User: What chemical problem does this site on the archaeal Mut7-C RNAse domain-containing protein pose for a 72-residue minibinder?

Target: MKFIADRMLERLARWLRLFGYDTAGIMKQENEDDTLLELAQSEGRILISRDEALIRRAIKKGIKAYQVSSLEIIEQLREIQKEFNIKFEPLMNRCSLCNSPIRKVEPFEMELVRSKDYVYPARLESGTEFWICDKCGQVYWQGKHWENIMETVKKYFQ

Starting binder: DFDDEAARELLADMAEVIASGELDDEGAVRRLVEKYPDVIKEGDLYHFLTLYAPDDVFDKIRKLRKALRKAQ

Predicted complex (target, then binder):
């Protein structure tokens, strides 16, 4: 099951990627709606948007689409879970920023991690495992933010 | 323990700093570091923001993160 989200749902897309769902986004450009519809159709993606007119256009073209009604992230995720009957389990397999697969960092390449200004010395010294996106260079780990995500999933989606 | 209520408070405080244009004000940034030391000390703040921050706040995350790290 693959999604494509409009630019107003970038946070929802990041969460869906965290749960391992292939969720395309779009950069700001002219004719964004036409591009979204073309990608949804050519790649077999479910279009998610808050734009009623865009959703109507998708449906008329036979594209699977869902209009997201909430502005709150937890409620948006509940809408998606209910509509598509999907599971939310946090995974370390997909980049939340760019949607590419991520891989575990090996000890010999730790400079890729140390070079990121958002990775602090305390995290490096803790024996933490790291993952990296080869496409965009984003580094990931399972810190206190990960514990918060796990609690959110337990509280709202299980 | 970093729960949903504490996370919402942090985001509200950060959104206020962003809206006021105080991201370059080390005093405002230092107050955030002092209020939320556990998250900021371990550097997990960046990934927390990528998932919980509203999209308009997310676009400013790089600038805010640099300001918070500098204040430590």
């Amino acid at each position: 099951m693959k999604f494509i989200a409009d630019r107003m749902l970038e946070r929802l897309a990041r969460w869906l990627r965290l749960f391992g769902y292939d969720t395309a986004g779009i950069m700001k450009q002219e004719n964004e709606d036409d591009t979204l519809l073309e990608l949804a159709q050519s790649e077999g993606r479910i279009l998610i948007s808050r734009d009623e007119a865009l959703i109507r256009r998708a449906i008329k073209k036979g594209i699977k689409a869902y209009q997201v009604s909430s502005l709150e992230i937890i409620e948006q995720l509940r809408e998606i879970q209910k509509e598509f009957n999907i599971k939310f389990e946090p995974l370390m397999n997909r980049c939340s920023l760019c949607n590419s697969p991520i891989r575990k960092v090996e000890p010999f390449e730790m400079e890729l991690v140390r070079s990121k200004d958002y990775v602090y010395p305390a995290r490096l010294e803790s024996g933490t495992e790291f993952w990296i996106c080869d496409k965009c260079g984003q580094v990931y780990w399972q810190g206190k933010h990960w514990e918060n995500i796990m609690e959110t999933v337990k509280k709202y989606f299980q | 323990d970093f729960d949903d209520e504490a996370a919402r408070e942090l985001l509200a405080d950060m959104a206020e700093v962003i809206a006021s244009g105080e991201l370059d004000d080390e005093g405002a940034v230092r107050r955030l570091v002092e209020k939320y030391p556990d998250v900021i000390k371990e550097g997990d703040l960046y990934h927390f923001l990528t998932l919980y921050a509203p999209d308009d706040v997310f676009d400013k995350i790089r600038k805010l993160r640099k300001a918070l790290r500098k204040a430590q």

Model: The site mixes aromatic and aliphatic side chains with charged ones, so a binder must cover greasy surface without stranding charges. Every effect on binding described here comes from structure prediction, not from laboratory testing.

User: Binder Asp44 forms a salt bridge with target Arg123 and hydrogen bonds with Trp141 and the Lys144 backbone. Binder Tyr52 packs on target Trp15 and hydrogen-bonds to Asn148 and Thr152. With D44E+Y52Q, would predicted binding be poorer?

Model: Yes, far poorer, with no reliable pose. A longer acid may overshoot its partners, and glutamine lacks the ring, but either could be responsible.

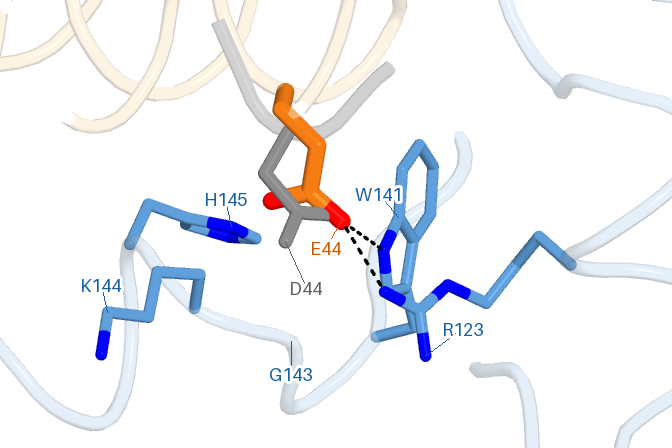
D44E near target Arg123 and Trp141, with the old side chain gray, the new one orange and target residues blue. These views use one predicted model apiece and draw its polar contacts as dashes; the discussion ignores those that don't recur across predictions.

User: Binder Asp1 has no steady contact, Gly43 grazes target Tyr120, and Phe48 grazes His145. Claim: D1A+G43A+F48L is predicted to beat the baseline, our best design so far. Agree?

Model: Disagree; it fares far worse and cannot be placed confidently. Such light contacts don't explain the loss.

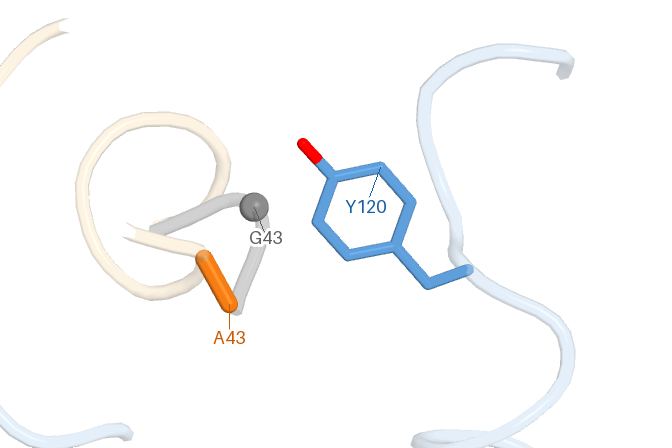
G43A beside target Tyr120.

User: Binder Phe2 packs on target Asn148, Tyr52 on Trp15, and Ala53 brushes Arg11 and Arg14. How does F2Q+Y52M+A53E alter the modelled interaction?

Model: It is greatly diminished, leaving the pose uncertain. Losing two aromatic rings may cost packing.

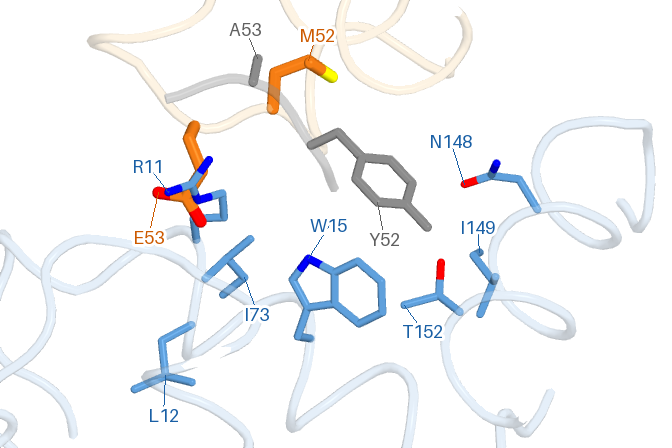
Y52M and A53E overlaid on the baseline pose, near target Arg11 and Trp15.

User: Binder Phe58 rests on target Arg14, and Tyr52 on Trp15. True or false: Y52L+F58L changes predicted binding very little.

Model: False; it deteriorates sharply, with no dependable pose. Leucine is hydrophobic too, but probably cannot replace a flat ring at one or both positions.

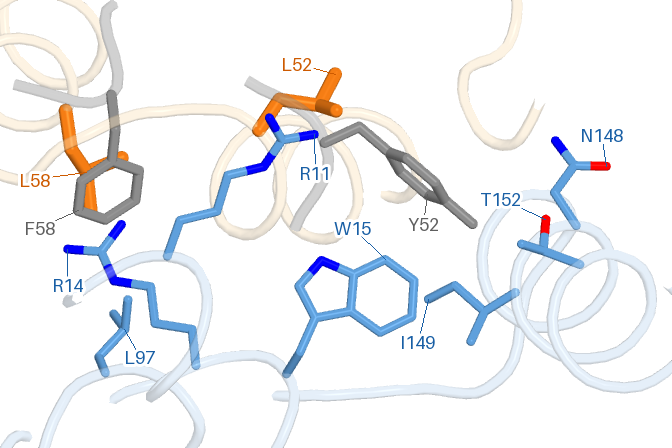
Y52L and F58L near target Arg14 and Trp15.

User: Binder Asp44 pairs with target Arg123, Ala53 skims Arg14, and Arg69 hydrogen-bonds to the Asp117 backbone. Does D44E+A53V+R69G make the binder less effective in the model?

Model: Yes, less effective, and its placement is unresolved. Both variants carrying D44E lose, hinting that the acid's length matters.

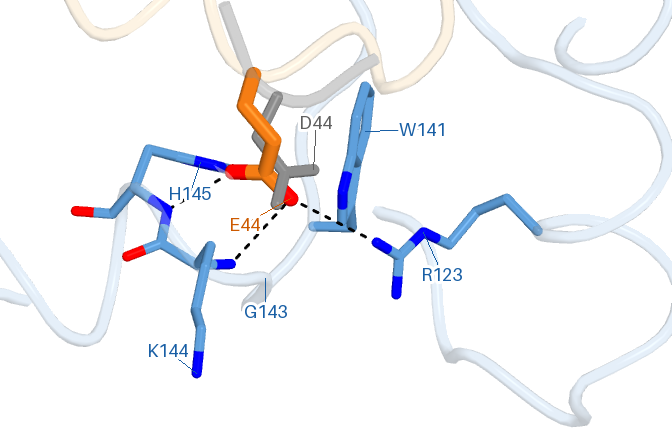
D44E near target Arg123, Trp141 and Lys144.

User: Binder Tyr52 contacts target Trp15 and Asn148, while Arg69 lies against Asp117 and Tyr120. With Y52L+R69Q, would expected binding be poorer?

Model: Yes, much poorer, without a trustworthy pose. Leucine lacks tyrosine's ring and hydroxyl, though R69Q may contribute.

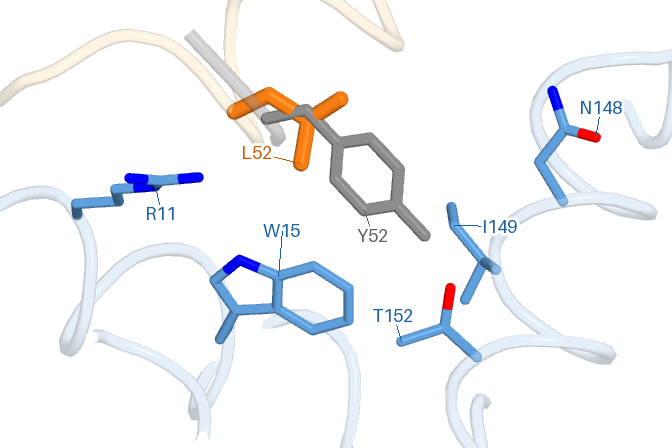
Y52L near target Trp15, Asn148 and Thr152.

User: Binder Asp38 grazes target Lys144, and Thr50's backbone bonds to Arg14. Binder Asp55, near target Glu10, pairs with Arg14 and bonds to the Arg11 backbone. Claim: D38W+T50W+D55N improves predicted binding. Agree?

Model: Disagree; it is far worse, and no convincing pose emerges. Asparagine cannot form the salt bridge, and the tryptophans may crowd the interface.

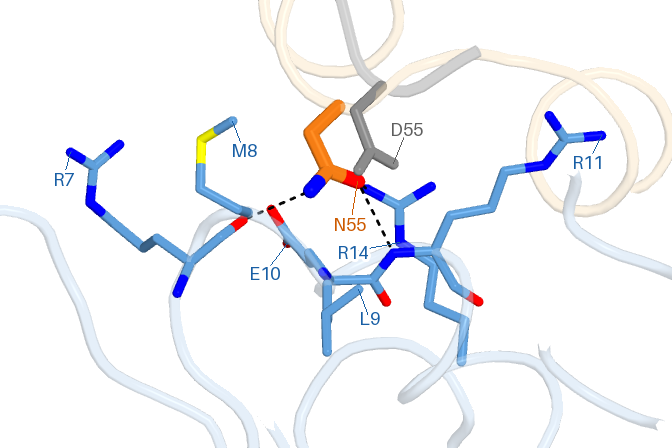
D55N near target Glu10, Arg11 and Arg14.

User: Binder Asp1 has no steady partner, while Phe2 packs on target Asn148 and bonds to it through the backbone. How does D1I+F2H alter the computed interaction?

Model: It is diminished, and the pose is in doubt. The more polar histidine may pack less well than phenylalanine.

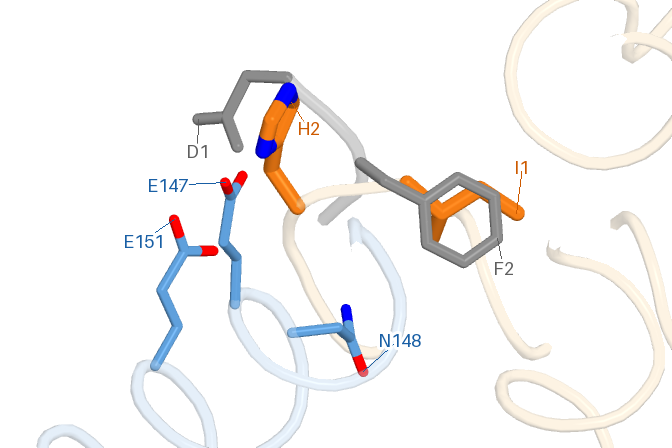
F2H and D1I overlaid on the baseline pose, near target Asn148 and Glu151.

User: Binder Asp38 just reaches target Lys144, and Asp55 pairs with Arg14. True or false: D38Q+D55Y changes predicted binding very little.

Model: False; it falls steeply, with no settled pose. Tyrosine may fit poorly where the small acid meets the target backbone.

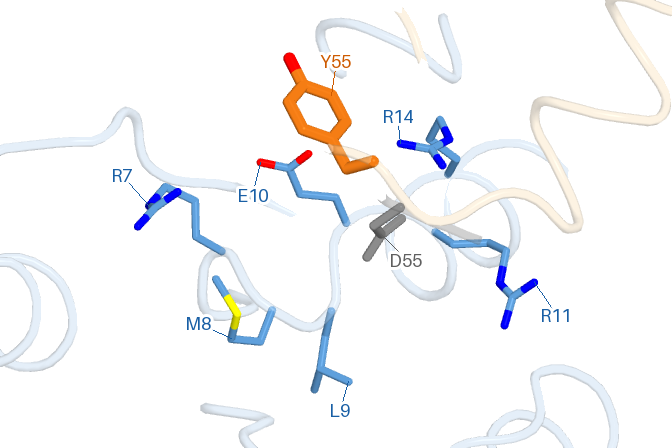
D55Y overlaid on the baseline pose, near target Glu10, Arg11 and Arg14.

User: Binder Ile40 brushes target Tyr120, Tyr52 packs on Trp15, and Arg65 pairs with Asp117. Does I40Y+Y52S+R65K make the modelled binder less effective?

Model: Yes, far less, again without reliable placement. Serine keeps a hydroxyl but probably cannot fill the ring's space. The baseline remains the starting design.

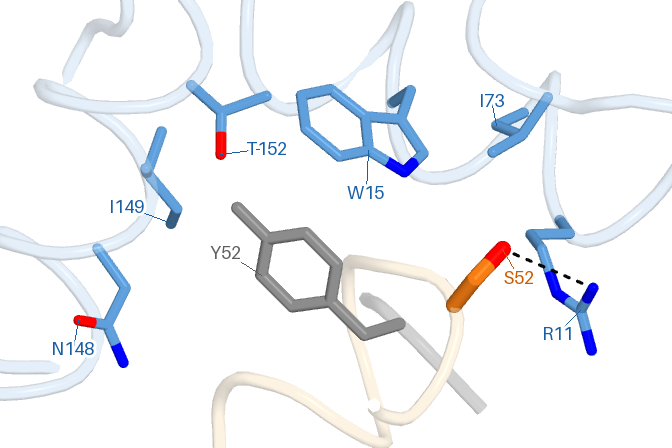
Y52S near target Trp15, Asn148 and Thr152.

User: Binder Asp4 forms a salt bridge with target Lys155, Asp55 with Arg14, and Arg65 with Asp117. With D4E+D55R+R65L, would predicted binding be poorer?

Model: No, better, and this becomes the baseline. Binder Glu4 only grazes target Asn148, and Leu65 has no steady contact. Binder Arg55 packs on target Glu10 and Leu97 and bonds to the Leu97 backbone, although Arg17 is close. Those contacts may offset the lost salt bridges, but no mutation can be credited alone.

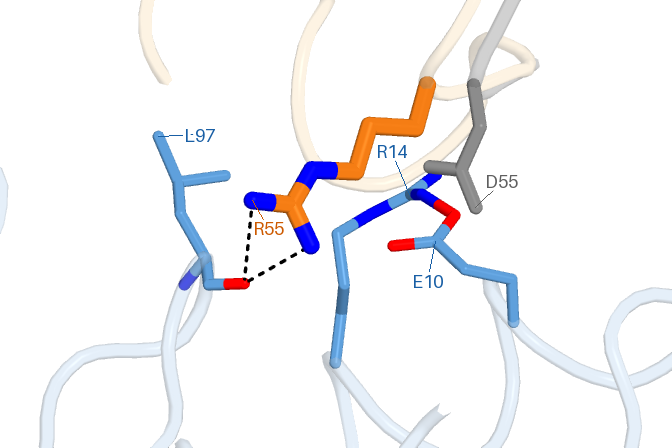
D55R near target Glu10, Arg14 and Leu97, with the old binder overlaid on the new pose.

User: Binder Asp1 now grazes target Lys144, Leu51 packs on Trp15 and Ile149, and Arg55 on Glu10 and Leu97. Claim: D1E+L51G+R55E is predicted to beat the baseline. Agree?

Model: Disagree; it is far worse, with no credible pose. Glycine removes a hydrophobic side chain and may loosen the binder's helix.

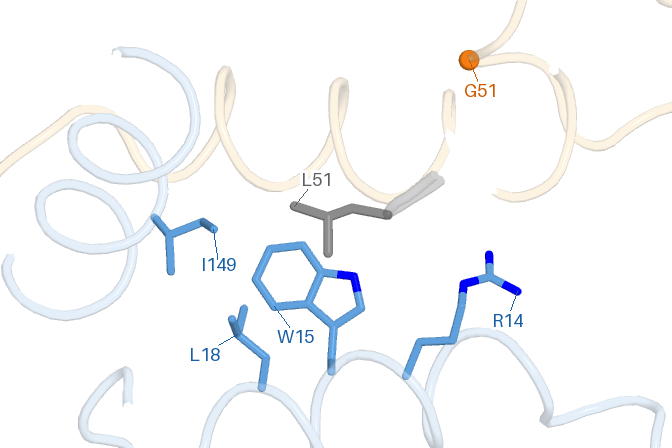
L51G overlaid on the baseline pose, near target Trp15, Leu18 and Ile149.

User: Binder Lys41 and Gly43 lightly touch target Tyr120, and Arg69 packs on it. How does K41V+G43S+R69Q alter the predicted interaction?

Model: It is diminished. Binder Val41 still grazes target Tyr120, Ser43 packs on it, and Gln69 hydrogen-bonds to it. However, binder Leu51 loses its backbone bond to target Trp15, and Tyr52 its packing there, which may outweigh those gains.

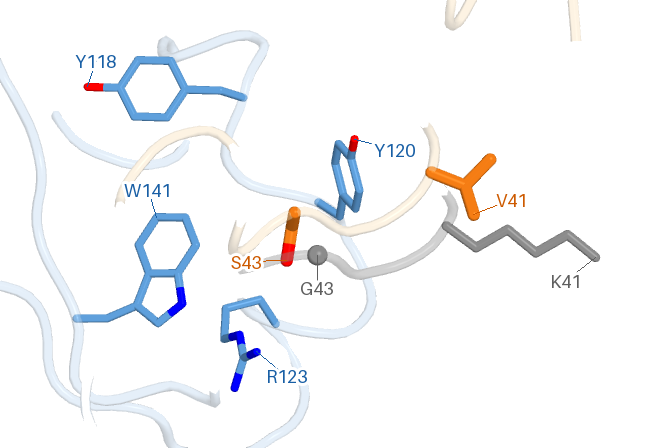
G43S and K41V near target Tyr118, Tyr120 and Trp141.

User: Binder Arg8 and Leu23 have no steady target contacts, while Arg55 lies against target Glu10 and Leu97. True or false: R8A+L23A+R55D changes computed binding very little.

Model: False; it improves greatly, giving a new baseline. Binder Asp55 regains the salt bridge with target Arg14 and bonds to the backbones of Glu10 and Arg11. That plausibly helps, suggesting the earlier gain came despite Arg55. The alanines make no steady contact but could act indirectly.

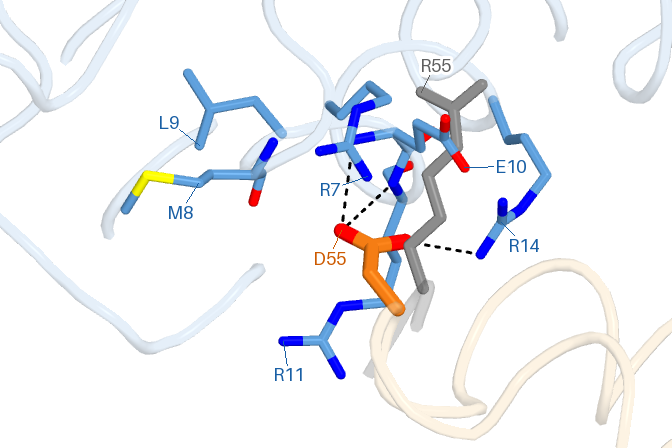
R55D near target Glu10, Arg11 and Arg14, with the old binder overlaid on the new pose.

User: Binder Gly43 skims target Tyr120 and Trp141, and Phe58 packs on Arg14 and Leu97. Does G43E+F58Y make the binder less effective in the model?

Model: Yes, less effective. Binder Glu43 packs on both rings and pairs with target Arg123, but binder Asp44 loses that salt bridge, so the acids may compete. Binder Tyr58 packs only on target Leu97.

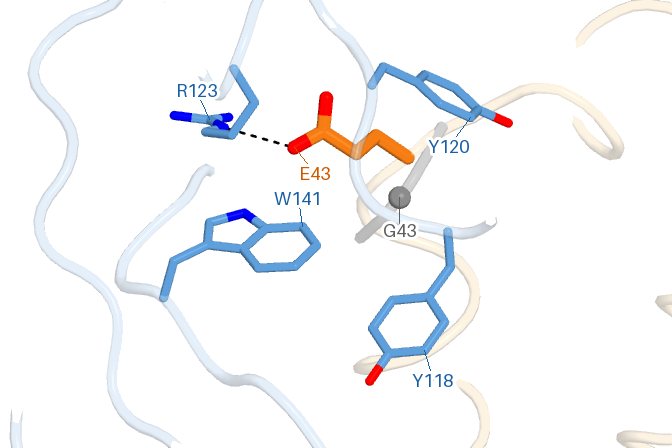
G43E near target Tyr120, Arg123 and Trp141.

User: Binder Tyr46 packs on target Tyr118 and Gln138, and Phe58 on Arg14 and Leu97. With Y46W+F58E, would predicted binding be poorer?

Model: Yes, far poorer. Binder Trp46 still packs on target Tyr118 and hydrogen-bonds to Gln138, but Glu58 hardly reaches Arg14. Lost packing at 58 seems the likelier cause, despite the complementary charge.

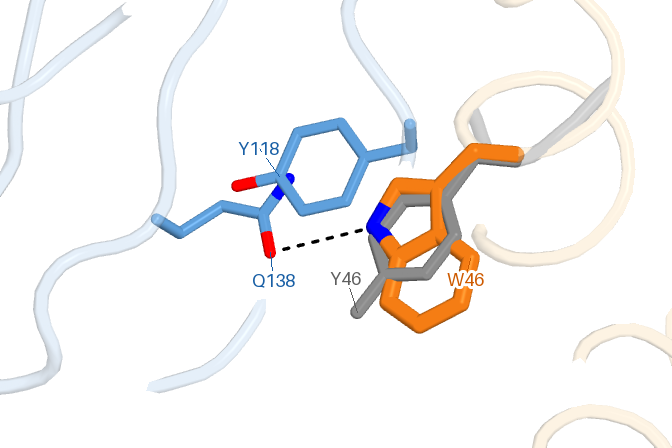
Y46W near target Tyr118 and Gln138.

User: Binder Glu4 hydrogen-bonds to target Asn148, Glu42 brushes Tyr120, and Leu51 packs on Trp15, Leu18 and Ile149. Claim: E4D+E42Y+L51V improves expected binding. Agree?

Model: Disagree; it is far worse, and the pose is uncertain. The shorter side chains at 4 and 51 may fall short of their partners.

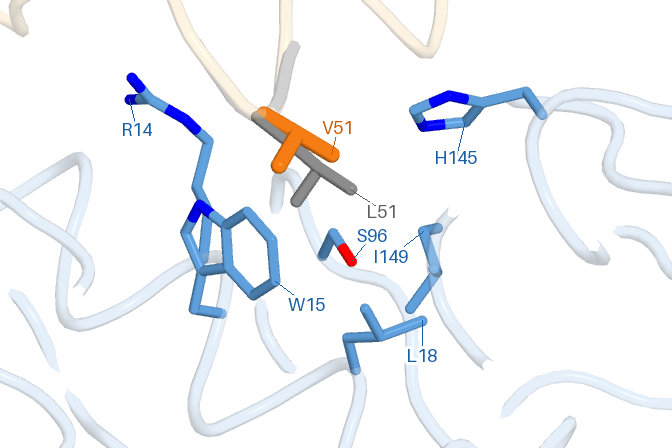
L51V overlaid on the baseline pose, near target Trp15, Leu18 and Ile149.

User: Binder Glu5 and Leu65 have no steady target contacts. How does E5D+L65H alter the predicted interaction?

Model: It is enhanced, and both mutations are kept. Neither new residue contacts the target steadily, so the effect seems indirect. Binder Arg69 gains a salt bridge with target Asp117, while Gln72 and the Ile40 backbone bond to Tyr120 as Lys41 lets go.

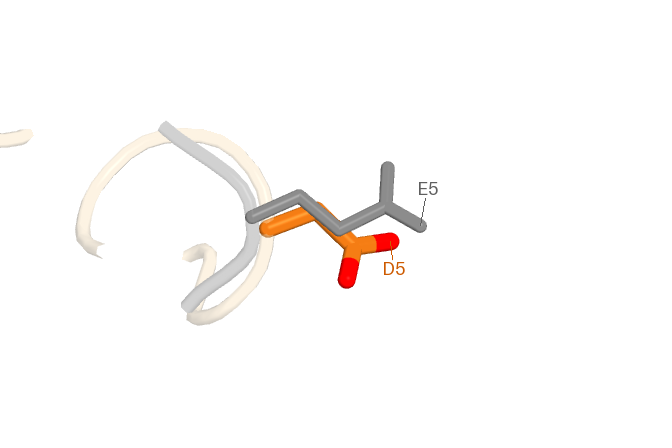
E5D, with no target residue close enough to draw.

User: Which design is best overall, and what does this target want?

Model: The best carries D4E+E5D+R8A+L23A+R65H. It is predicted to bind far better than the start, with a confident interface.

Final binder: DFDEDAAAELLADMAEVIASGEADDEGAVRRLVEKYPDVIKEGDLYHFLTLYAPDDVFDKIRKLHKALRKAQ

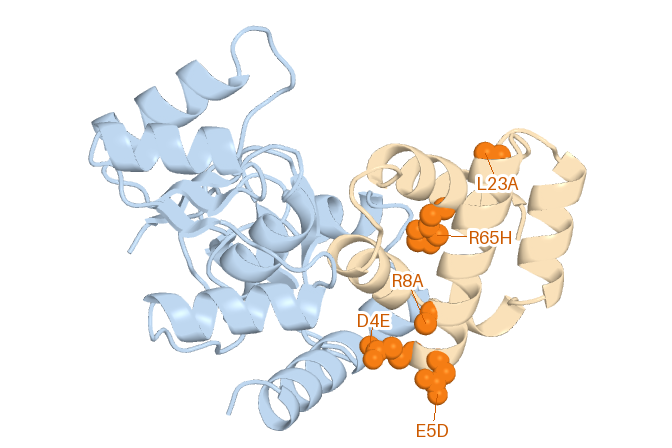
The final complex, with the target pale blue, the binder pale orange and side chains that differ from the start as orange spheres.

The predictions favor keeping the binder's central helix. Leucine at 51 covers target Trp15, Leu18 and Ile149, and tyrosine at 52 packs on Trp15. Binder Tyr46 meets target Tyr118 and Gln138, and His47, never varied, meets Tyr140, Trp141 and His145.

On either side, they favor short acids: binder Asp44 for target Arg123 and Trp141, and Asp55 for Arg14 and the nearby backbone. Binder Phe58 covers target Arg14 and Leu97, while Phe2 on His145, Glu4 on Asn148 and Arg69 on Asp117 hold the edges.

They disfavor shrinking binder Leu51, removing the rings at 52 or 58, lengthening Asp44 or replacing Gly43. Because mutations always come in groups here, each preference remains an inference.